Designing a minibinder for a rhodanese domain

The target is a rhodanese domain-containing protein from Candidatus Campbellbacteria, possibly just one domain of it.

Target sequence: MSEKIKSISAEEFKEKLGSGEFILVDVRAQSEHDQIKIAESIVVDVTSSDFLENLKKLDKSKKYLIYCASGARSGHTLSIMEEEGFAEAYDLDGGIMNYE

Starting binder, a helical design of 93 residues: DEEEEEDEKIFRKLKDPAFIRSMLIDMLEFARLRSKDEEEVEQLSELKEDLQKSSDEEILKQAKKVLRAVSGYERVLRKFRRFIKFLKKLIKQ

The predicted pose of the binder on its target:
């Protein structure tokens, strides 16, 4: 993965989220987001049949922070985003589990 | 002790059924992406759907099913080692 598409620590994730420069994306199901989340996010469920269609609606030139519960789904999403030509995206290493 | 302090943080989150459900879904998806057996992929997908529909009261029952289903995936057991350790403690209670 590129220097602008990689997994980052919770500390760096918090810093980038606080900068206001990034769009926050939860790659879990909407029902999971509704029950527990890091913050209000765009929800793009990586496991849905329309995932790729929904991902392609995002502006690839923007900066993204993506997360899930443990990093498993978001790490997979990160690889797809690199293949799809996204300019800059970081996932939360360890997900919500490690965020506090 | 640092290990006990980290265990305490994880245990606090494990009391929340929403967190447990989301972690179990991650475990299933991690396994599914690494499976080359179509029947196994379908079984893992069905477990995920059951989890998404399950009530909070059923979450530990669902956790037992997930642990059985992923028990043969070394990479899942390694990545989720600490979560599995504490999940097993909750199931024994």
């Amino acid at each position: 993965m590129s220097e602008k598409i990689k997994s980052i620590s919770a500390e760096e994730f918090k810093e980038k989220l606080g900068s206001g420069e990034f769009i926050l994306v939860d790659v879990r199901a909407q029902s999971e987001h509704d029950q527990i989340k890091i913050a209000e996010s765009i929800v793009v469920d990586v496991t849905s049949s329309d995932f790729l269609e929904n991902l392609k609606k995002l502006d690839k030139s923007k900066k993204y922070l993506i997360y899930c519960a443990s990093g498993a789904r978001s790490g997979h999403t990160l690889s797809i985003m690199e293949e799809e030509g996204f300019a800059e995206a970081y996932d939360l290493d360890g997900g919500i589990m490690n965020y506090e | 002790d640092e290990e006990e302090e980290e265990d305490e943080k994880i245990f606090r989150k494990l009391k929340d059924p929403a967190f447990i459900r989301s972690m179990l879904i991650d475990m299933l998806e991690f396994a599914r992406l690494r499976s080359k057996d179509e029947e196994e992929v379908e079984q893992l997908s069905e477990l995920k759907e059951d989890l998404q529909k399950s009530s909070d009261e059923e979450i530990l029952k669902q956790a037992k099913k997930v642990l059985r289903a992923v028990s043969g995936y070394e990479r899942v057991l390694r990545k989720f080692r600490r979560f599995i350790k504490f999940l097993k403690k909750l199931i024994k209670q």

The site on the target spans the stretch from Arg28 to Ile36, the loop residues Val46 and Thr47, a loop and helix running from Cys68 to His76, and the tail from Gly94 to Glu100. All structures and binding changes here are computed, with no measurement to confirm them. Each variant makes replacements in the binder and is compared with the current lead, initially the starting design.

1. Q: Is the predicted effect of Lys13→His/Phe80→Thr on affinity positive, negative or null? A: Strongly negative. Lys13, on the binder's first helix, hydrogen-bonds to the backbone of target Ile96 and Met97, while the shorter histidine only grazes Glu100. In helix 5, Thr80 gives up most of Phe80's contact with target Ser70. Both ends of the binder seem to lose reach.

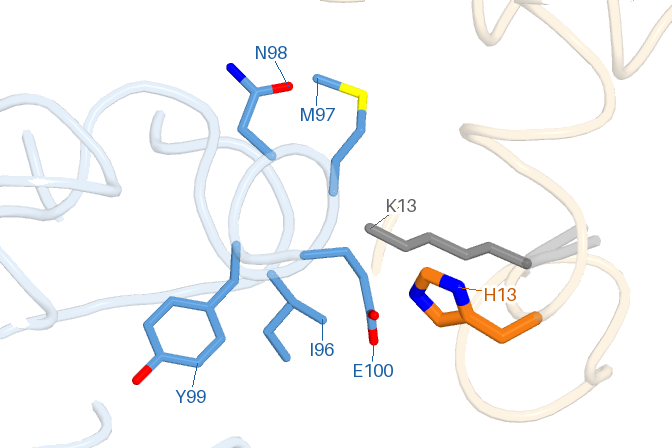
Lys13→His near target Ile96, Met97 and Glu100, with the old side chain gray, the new one orange and target residues blue. These views use one predicted model apiece and draw its polar contacts as dashes; the text counts only contacts that most of the models share.

2. Q: Does Ser22→His/Leu33→Thr leave modelled binding better or worse? A: Much worse, with no reliable bound structure. In the lead, Ser22 on helix 2 hydrogen-bonds to target Arg28 and Glu32, and Leu33 rests against target His76. Histidine may be too bulky for the first spot, or threonine too short for the second.

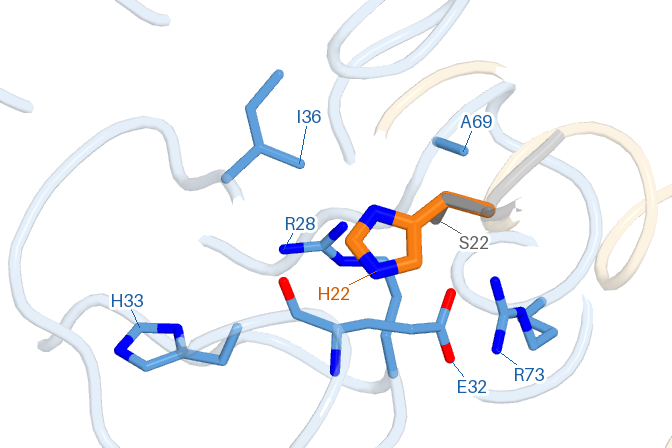
Ser22→His overlaid on the lead's pose, near target Arg28, Glu32 and Arg73.

3. Q: Is the Glu29→Phe/Phe83→Tyr variant predicted to be a stronger binder? A: Yes, stronger. Glu29 on helix 2 touches target Thr47 and Arg73; phenylalanine keeps both and adds Val46, Ala72 and His76. A flat, nonpolar ring plausibly covers this patch better than a carboxylate. Tyr83 on helix 5 also reaches target Met97, which Phe83 does not steadily touch, so the credit cannot be divided. This variant becomes the current lead.

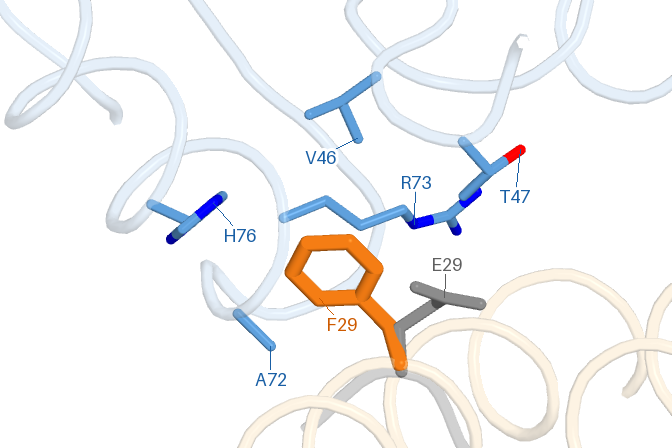
Glu29→Phe among target Val46, Thr47, Ala72, Arg73 and His76.

4. Q: What does Gln52→Lys/Glu57→Lys/Arg68→Lys do to computed binding? A: It impairs it severely. Position 52 on helix 3 merely brushes the target before and after, and positions 57 and 68 on helix 4 make no steady contact. Binder Lys48 loses its hydrogen bond to target Thr47, but the local contacts hardly explain so large a drop.

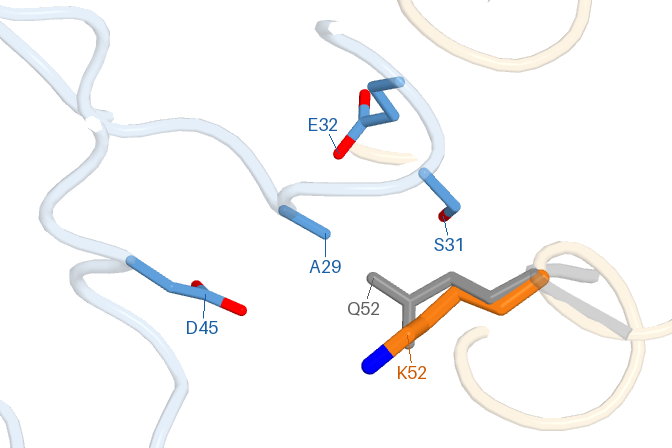
Gln52→Lys near target Ala29 and Asp45.

5. Q: Is Lys9→Arg/Gln52→Lys expected to increase affinity? A: No, little change is expected. Lys52 now lies against target Ala29 and forms a salt bridge with Asp45, while Arg9 just reaches target Glu100. Such peripheral charges may gain little over contact with water. The result suggests that the helix 4 replacements caused the previous drop. The current lead stays.

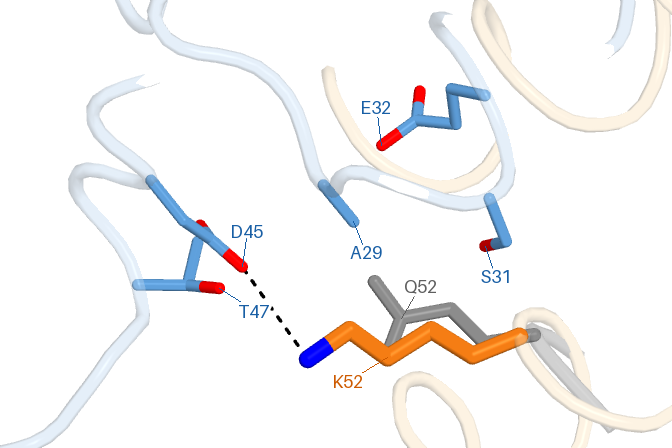
Gln52→Lys beside target Ala29, Asp45 and Thr47.

6. Q: How does Phe29→Trp/Lys79→Ile alter the predicted interaction? A: It is greatly diminished. Tryptophan touches the same target residues as phenylalanine, but binder Asp26 slips off target Ala72 and binder Leu33 off His76, so the larger ring may displace its neighbours. Ile79 on helix 5 also loses the lysine's contact with target Ala72.

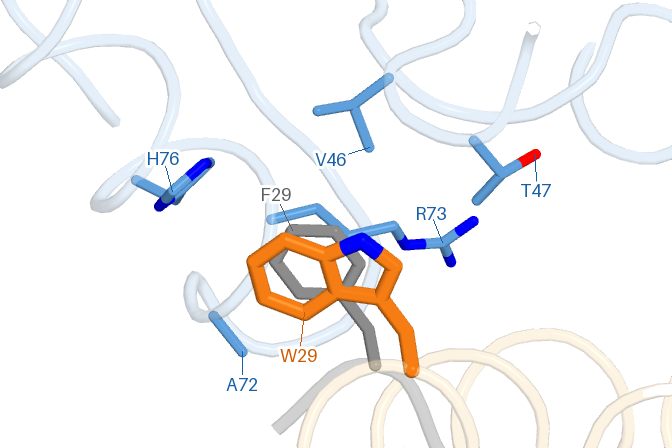
Phe29→Trp among target Val46, Thr47, Ala72, Arg73 and His76.

7. Q: Which way does Lys13→Phe/Phe30→Leu/Phe80→Val move predicted affinity? A: Down. Phe13 lies against target Met97 and Glu100, but its ring cannot donate the lysine's hydrogen bonds to the target backbone. Leu30 keeps the contact with target Ala72, and position 80 remains marginal, making the lost hydrogen bonds the likeliest cause.

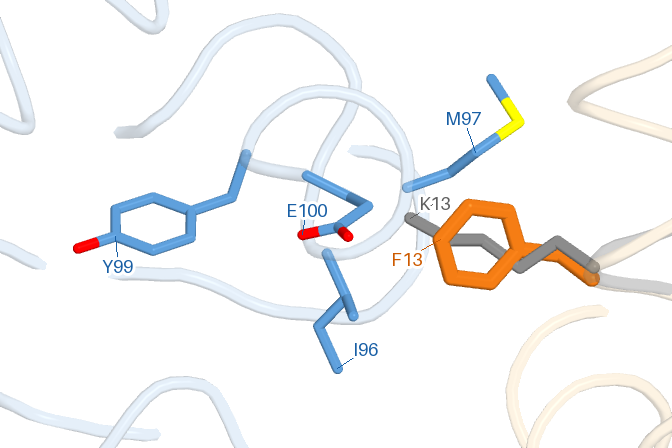
Lys13→Phe near target Ile96, Met97, Tyr99 and Glu100.

8. Q: Is modelled binding better or worse with Ala18→Ile/Phe29→Leu/Gln52→Tyr? A: Far worse. Leu29 retains only target Arg73 from the ring's broad footprint, and binder Lys13 loses its hydrogen bonds to the target's tail. Ile18 on helix 2 touches target Gln35 and Ile36 as alanine does. A new hydrogen bond from Tyr52 to target Glu32 apparently cannot compensate.

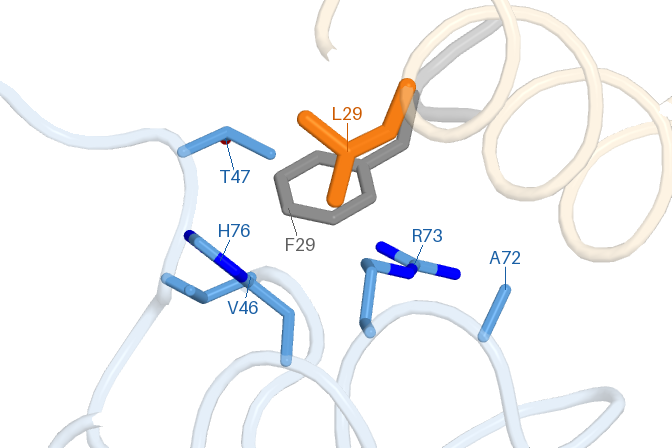
Phe29→Leu near target Val46, Thr47, Arg73 and His76.

9. Q: Is the Ala18→Ile/Asp26→Val variant a stronger binder in the model? A: No, much weaker, and its placement is uncertain. Asp26, midway along helix 2, hydrogen-bonds to the backbone and side chain of target Ser70 and forms a salt bridge with Arg73. Valine can do neither. Ile18 allows a bound structure in the previous variant, which points to the missing aspartate.

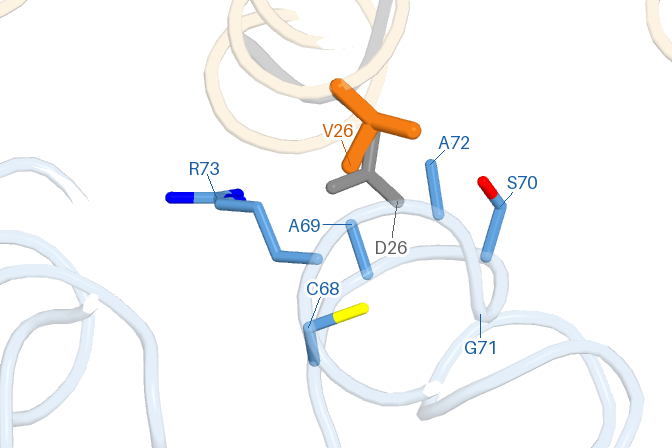
Asp26→Val overlaid on the lead's pose, near target Ser70 and Arg73.

10. Q: What is Asp26→Leu/Lys79→Thr/Tyr83→Leu predicted to do to binding? A: It badly impairs it, leaving no dependable complex. Leucine resembles aspartate in shape but offers nothing to the hydrogen-bond donors of the target's Ser70 loop. The helix 5 replacements also shorten the side chains that reach target Ala72 and Met97.

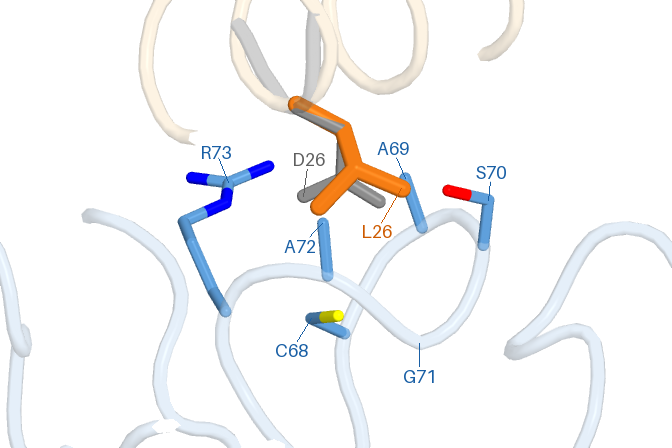
Asp26→Leu overlaid on the lead's pose, near target Ala69, Ser70 and Arg73.

11. Q: Should we expect higher affinity from Phe29→Leu/Gln52→Glu/Phe80→Met? A: No, a large decrease is expected. Leu29 touches target Thr47 and Arg73 but misses Val46, Ala72 and His76, and Glu52 has no steady partner. Met80 settles against target Ser70 and Met97, yet that seems a poor trade for the ring's coverage.

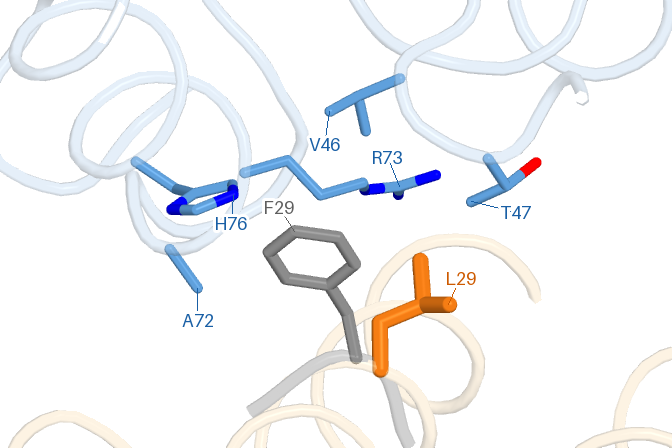
Phe29→Leu beside target Thr47, Ala72, Arg73 and His76.

12. Q: How does the computed interaction respond to Phe19→Glu/Ser22→Glu/Asp26→Leu? A: It is sharply diminished, and no trustworthy pose emerges. Beyond the loss of Asp26, a charge replaces the Phe19 ring that covers nonpolar target Ile36, Ile96 and Met97. Glu22 would also bring an acid close to target Glu32. Any of these could be responsible.

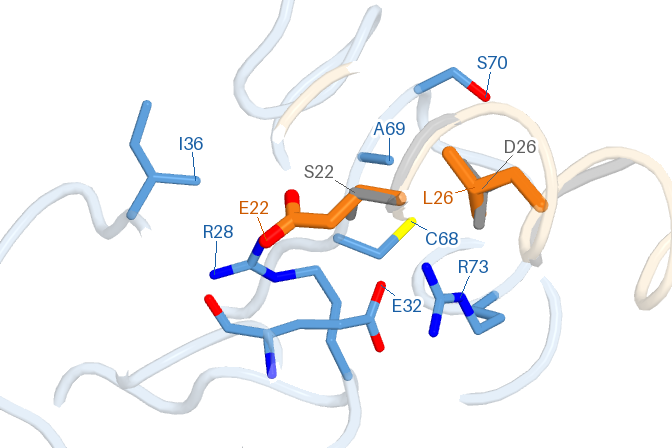
Asp26→Leu and Ser22→Glu overlaid on the lead's pose, near target Arg28, Glu32, Ser70 and Arg73.

13. Q: Is the modelled effect of Arg21→His/Asp26→Ala/Phe30→Tyr positive, negative or null? A: Very negative, without a well-defined complex. Alanine is small, so the trouble at position 26 is probably the absent carboxylate more than crowding. The variant also alters Arg21, which hydrogen-bonds to target Gln35, and adds a hydroxyl to the ring beside target Ala72.

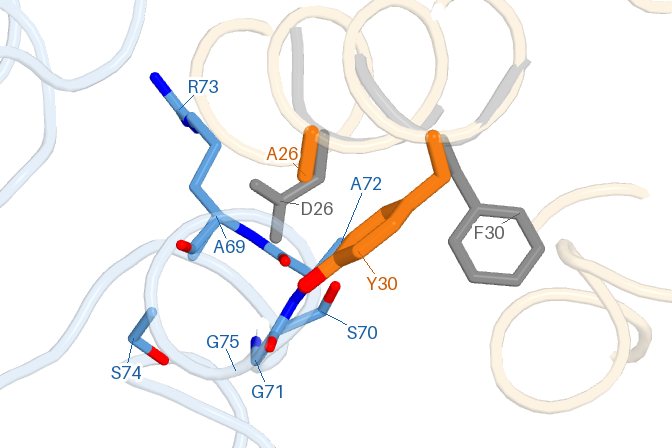
Asp26→Ala and Phe30→Tyr overlaid on the lead's pose, near target Ser70, Ala72 and Arg73.

14. Q: Does Asp16→Glu/Ala18→Gly/Phe29→Ile leave predicted binding better or worse? A: Much worse; the binder cannot be placed with confidence. Asp16 sits in a loop with no steady target contact. Gly18 removes the methyl group facing target Gln35 and Ile36 and may loosen helix 2, while branched Ile29 probably cannot span the ring's patch.

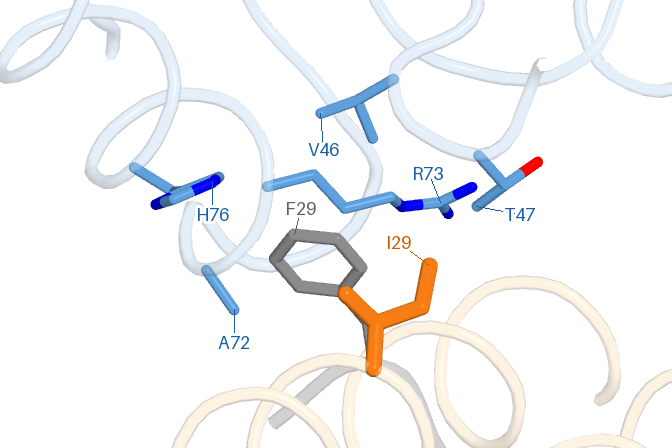
Phe29→Ile near target Val46, Thr47, Ala72, Arg73 and His76.

15. Q: Does the model make Phe29→Gln/Gln52→Trp a stronger binder? A: No, a far weaker one, with no convincing pose. Glutamine puts a flexible polar chain where the ring meets target Val46 and His76. Since the starting design docks with the similar Glu29, bulky Trp52 near target Ala29 may share the blame.

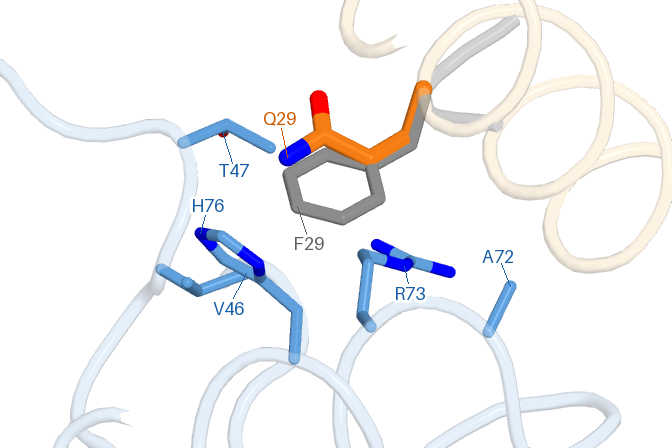
Phe29→Gln overlaid on the lead's pose, near target Val46, Thr47 and His76.

16. Q: What happens to computed binding with Arg21→Ser/Ile25→Asp/Asp26→Glu? A: It is heavily impaired, and the docking is unreliable. Glu26 keeps the charge, but its extra carbon may overshoot the target's Ser70 loop. Asp25 places an acid where isoleucine lies against target Glu32 and Arg73, and Ser21 is probably too short to reach target Gln35.

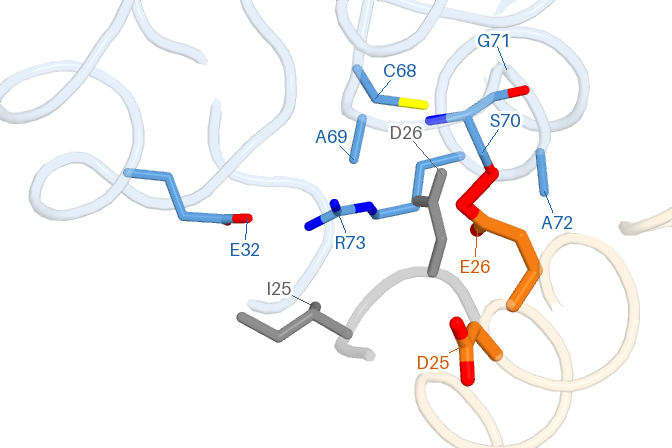
Asp26→Glu and Ile25→Asp near target Glu32, Ser70 and Arg73.

17. Q: Is an increase in affinity expected from Ile25→Tyr/Phe29→Tyr/Leu33→Asn? A: No, a steep decrease is expected, with no clear binding mode. These residues line one face of helix 2, meeting target Glu32, Arg73 and His76. Tyr25 adds bulk and all three add polarity, which may spoil a close, largely nonpolar fit.

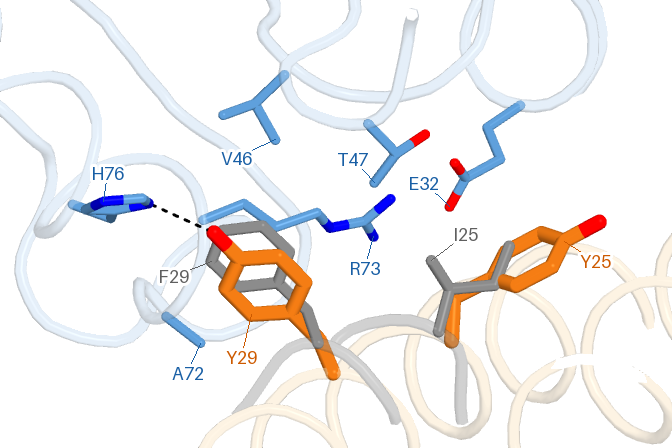
Phe29→Tyr and Ile25→Tyr near target Glu32, Arg73 and His76.

18. Q: How does Met23→Leu/Gln52→Ile/Arg75→Ala alter the modelled interaction? A: It is enhanced, though the contacts only partly show why. Met23 on helix 2 lies against target Ser70 and Met97, whereas leucine only skims Ala69 and Ser70. Ile52 brushes target Ala29, Ser31 and Glu32, and position 75 has no steady partner. Binder Asp26 gains a hydrogen bond to the backbone of target Gly71, perhaps because Leu23 lets it seat better. This variant becomes the current lead.

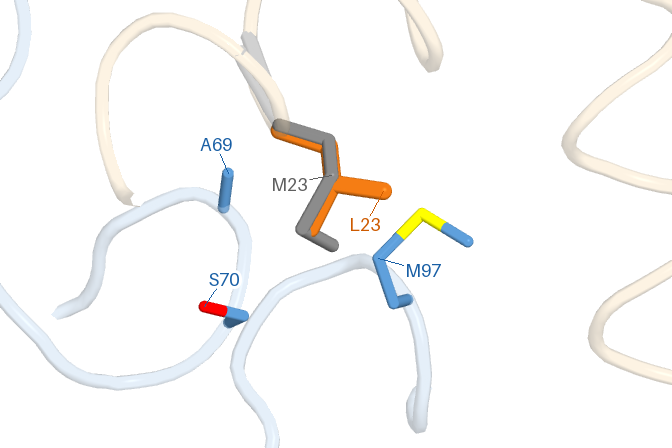
Met23→Leu near target Ala69, Ser70 and Met97.

19. Q: Is the predicted effect of Arg34→Ser/Ile52→Lys positive, negative or null? A: Negative. Lys52 trades isoleucine's light contacts for a salt bridge with target Asp45, again with no net benefit to the variant, and binder Asp26 loses its bond to target Gly71. Position 34 has no steady target contact either way, though serine may weaken helix 2.

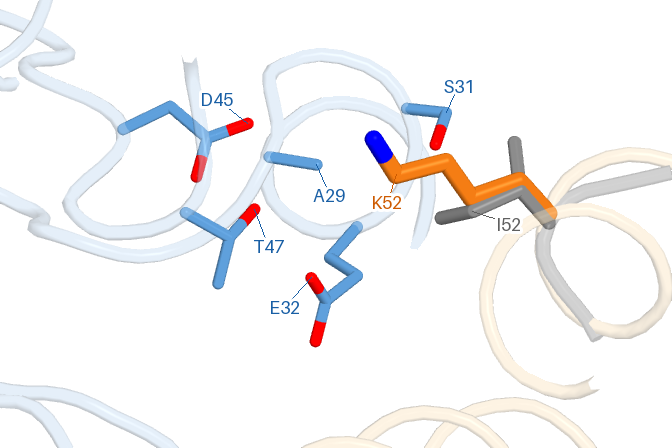
Ile52→Lys near target Ala29, Ser31, Glu32 and Asp45.

The best design is variant 18, which carries Met23→Leu/Glu29→Phe/Gln52→Ile/Arg75→Ala/Phe83→Tyr. It is predicted to bind far better than the starting design, with a confidently modelled interface.

Final sequence: DEEEEEDEKIFRKLKDPAFIRSLLIDMLFFARLRSKDEEEVEQLSELKEDLIKSSDEEILKQAKKVLRAVSGYEAVLRKFRRYIKFLKKLIKQ

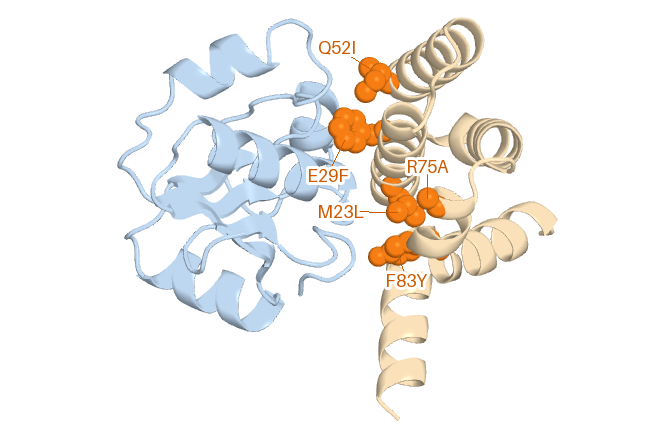
The final complex, with the target pale blue, the binder pale orange and side chains that differ from the start as orange spheres.

So what does this target want? Replacements always come in groups, so each preference is an inference, but the predictions favor an interface built on binder helix 2. At its centre, position 26 calls for aspartate, a short acid that engages the target's Ser70–Gly71 loop and Arg73. Every variant that replaces it, even with glutamate, loses a reliable pose. Position 29 favors phenylalanine, spread across target Val46, Thr47, Ala72, Arg73 and His76.

Around this pair, the predictions favor small, polar Ser22 by target Arg28 and Glu32, and nonpolar Ala18, Phe19, Ile25 and Leu33 along the same helix. Binder Lys13 supplies a long hydrogen-bond donor for the backbone of the target's tail, and Tyr83 adds cover on target Met97. Leu23 and Ile52 accompany a gain despite making only light contact.

Avoid adding bulk or new charge along the contact face of helix 2, trading Phe29 for a smaller or larger side chain, or giving up Lys13's hydrogen bonds. Nor do the predictions reward a peripheral salt bridge from binder position 52 to target Asp45.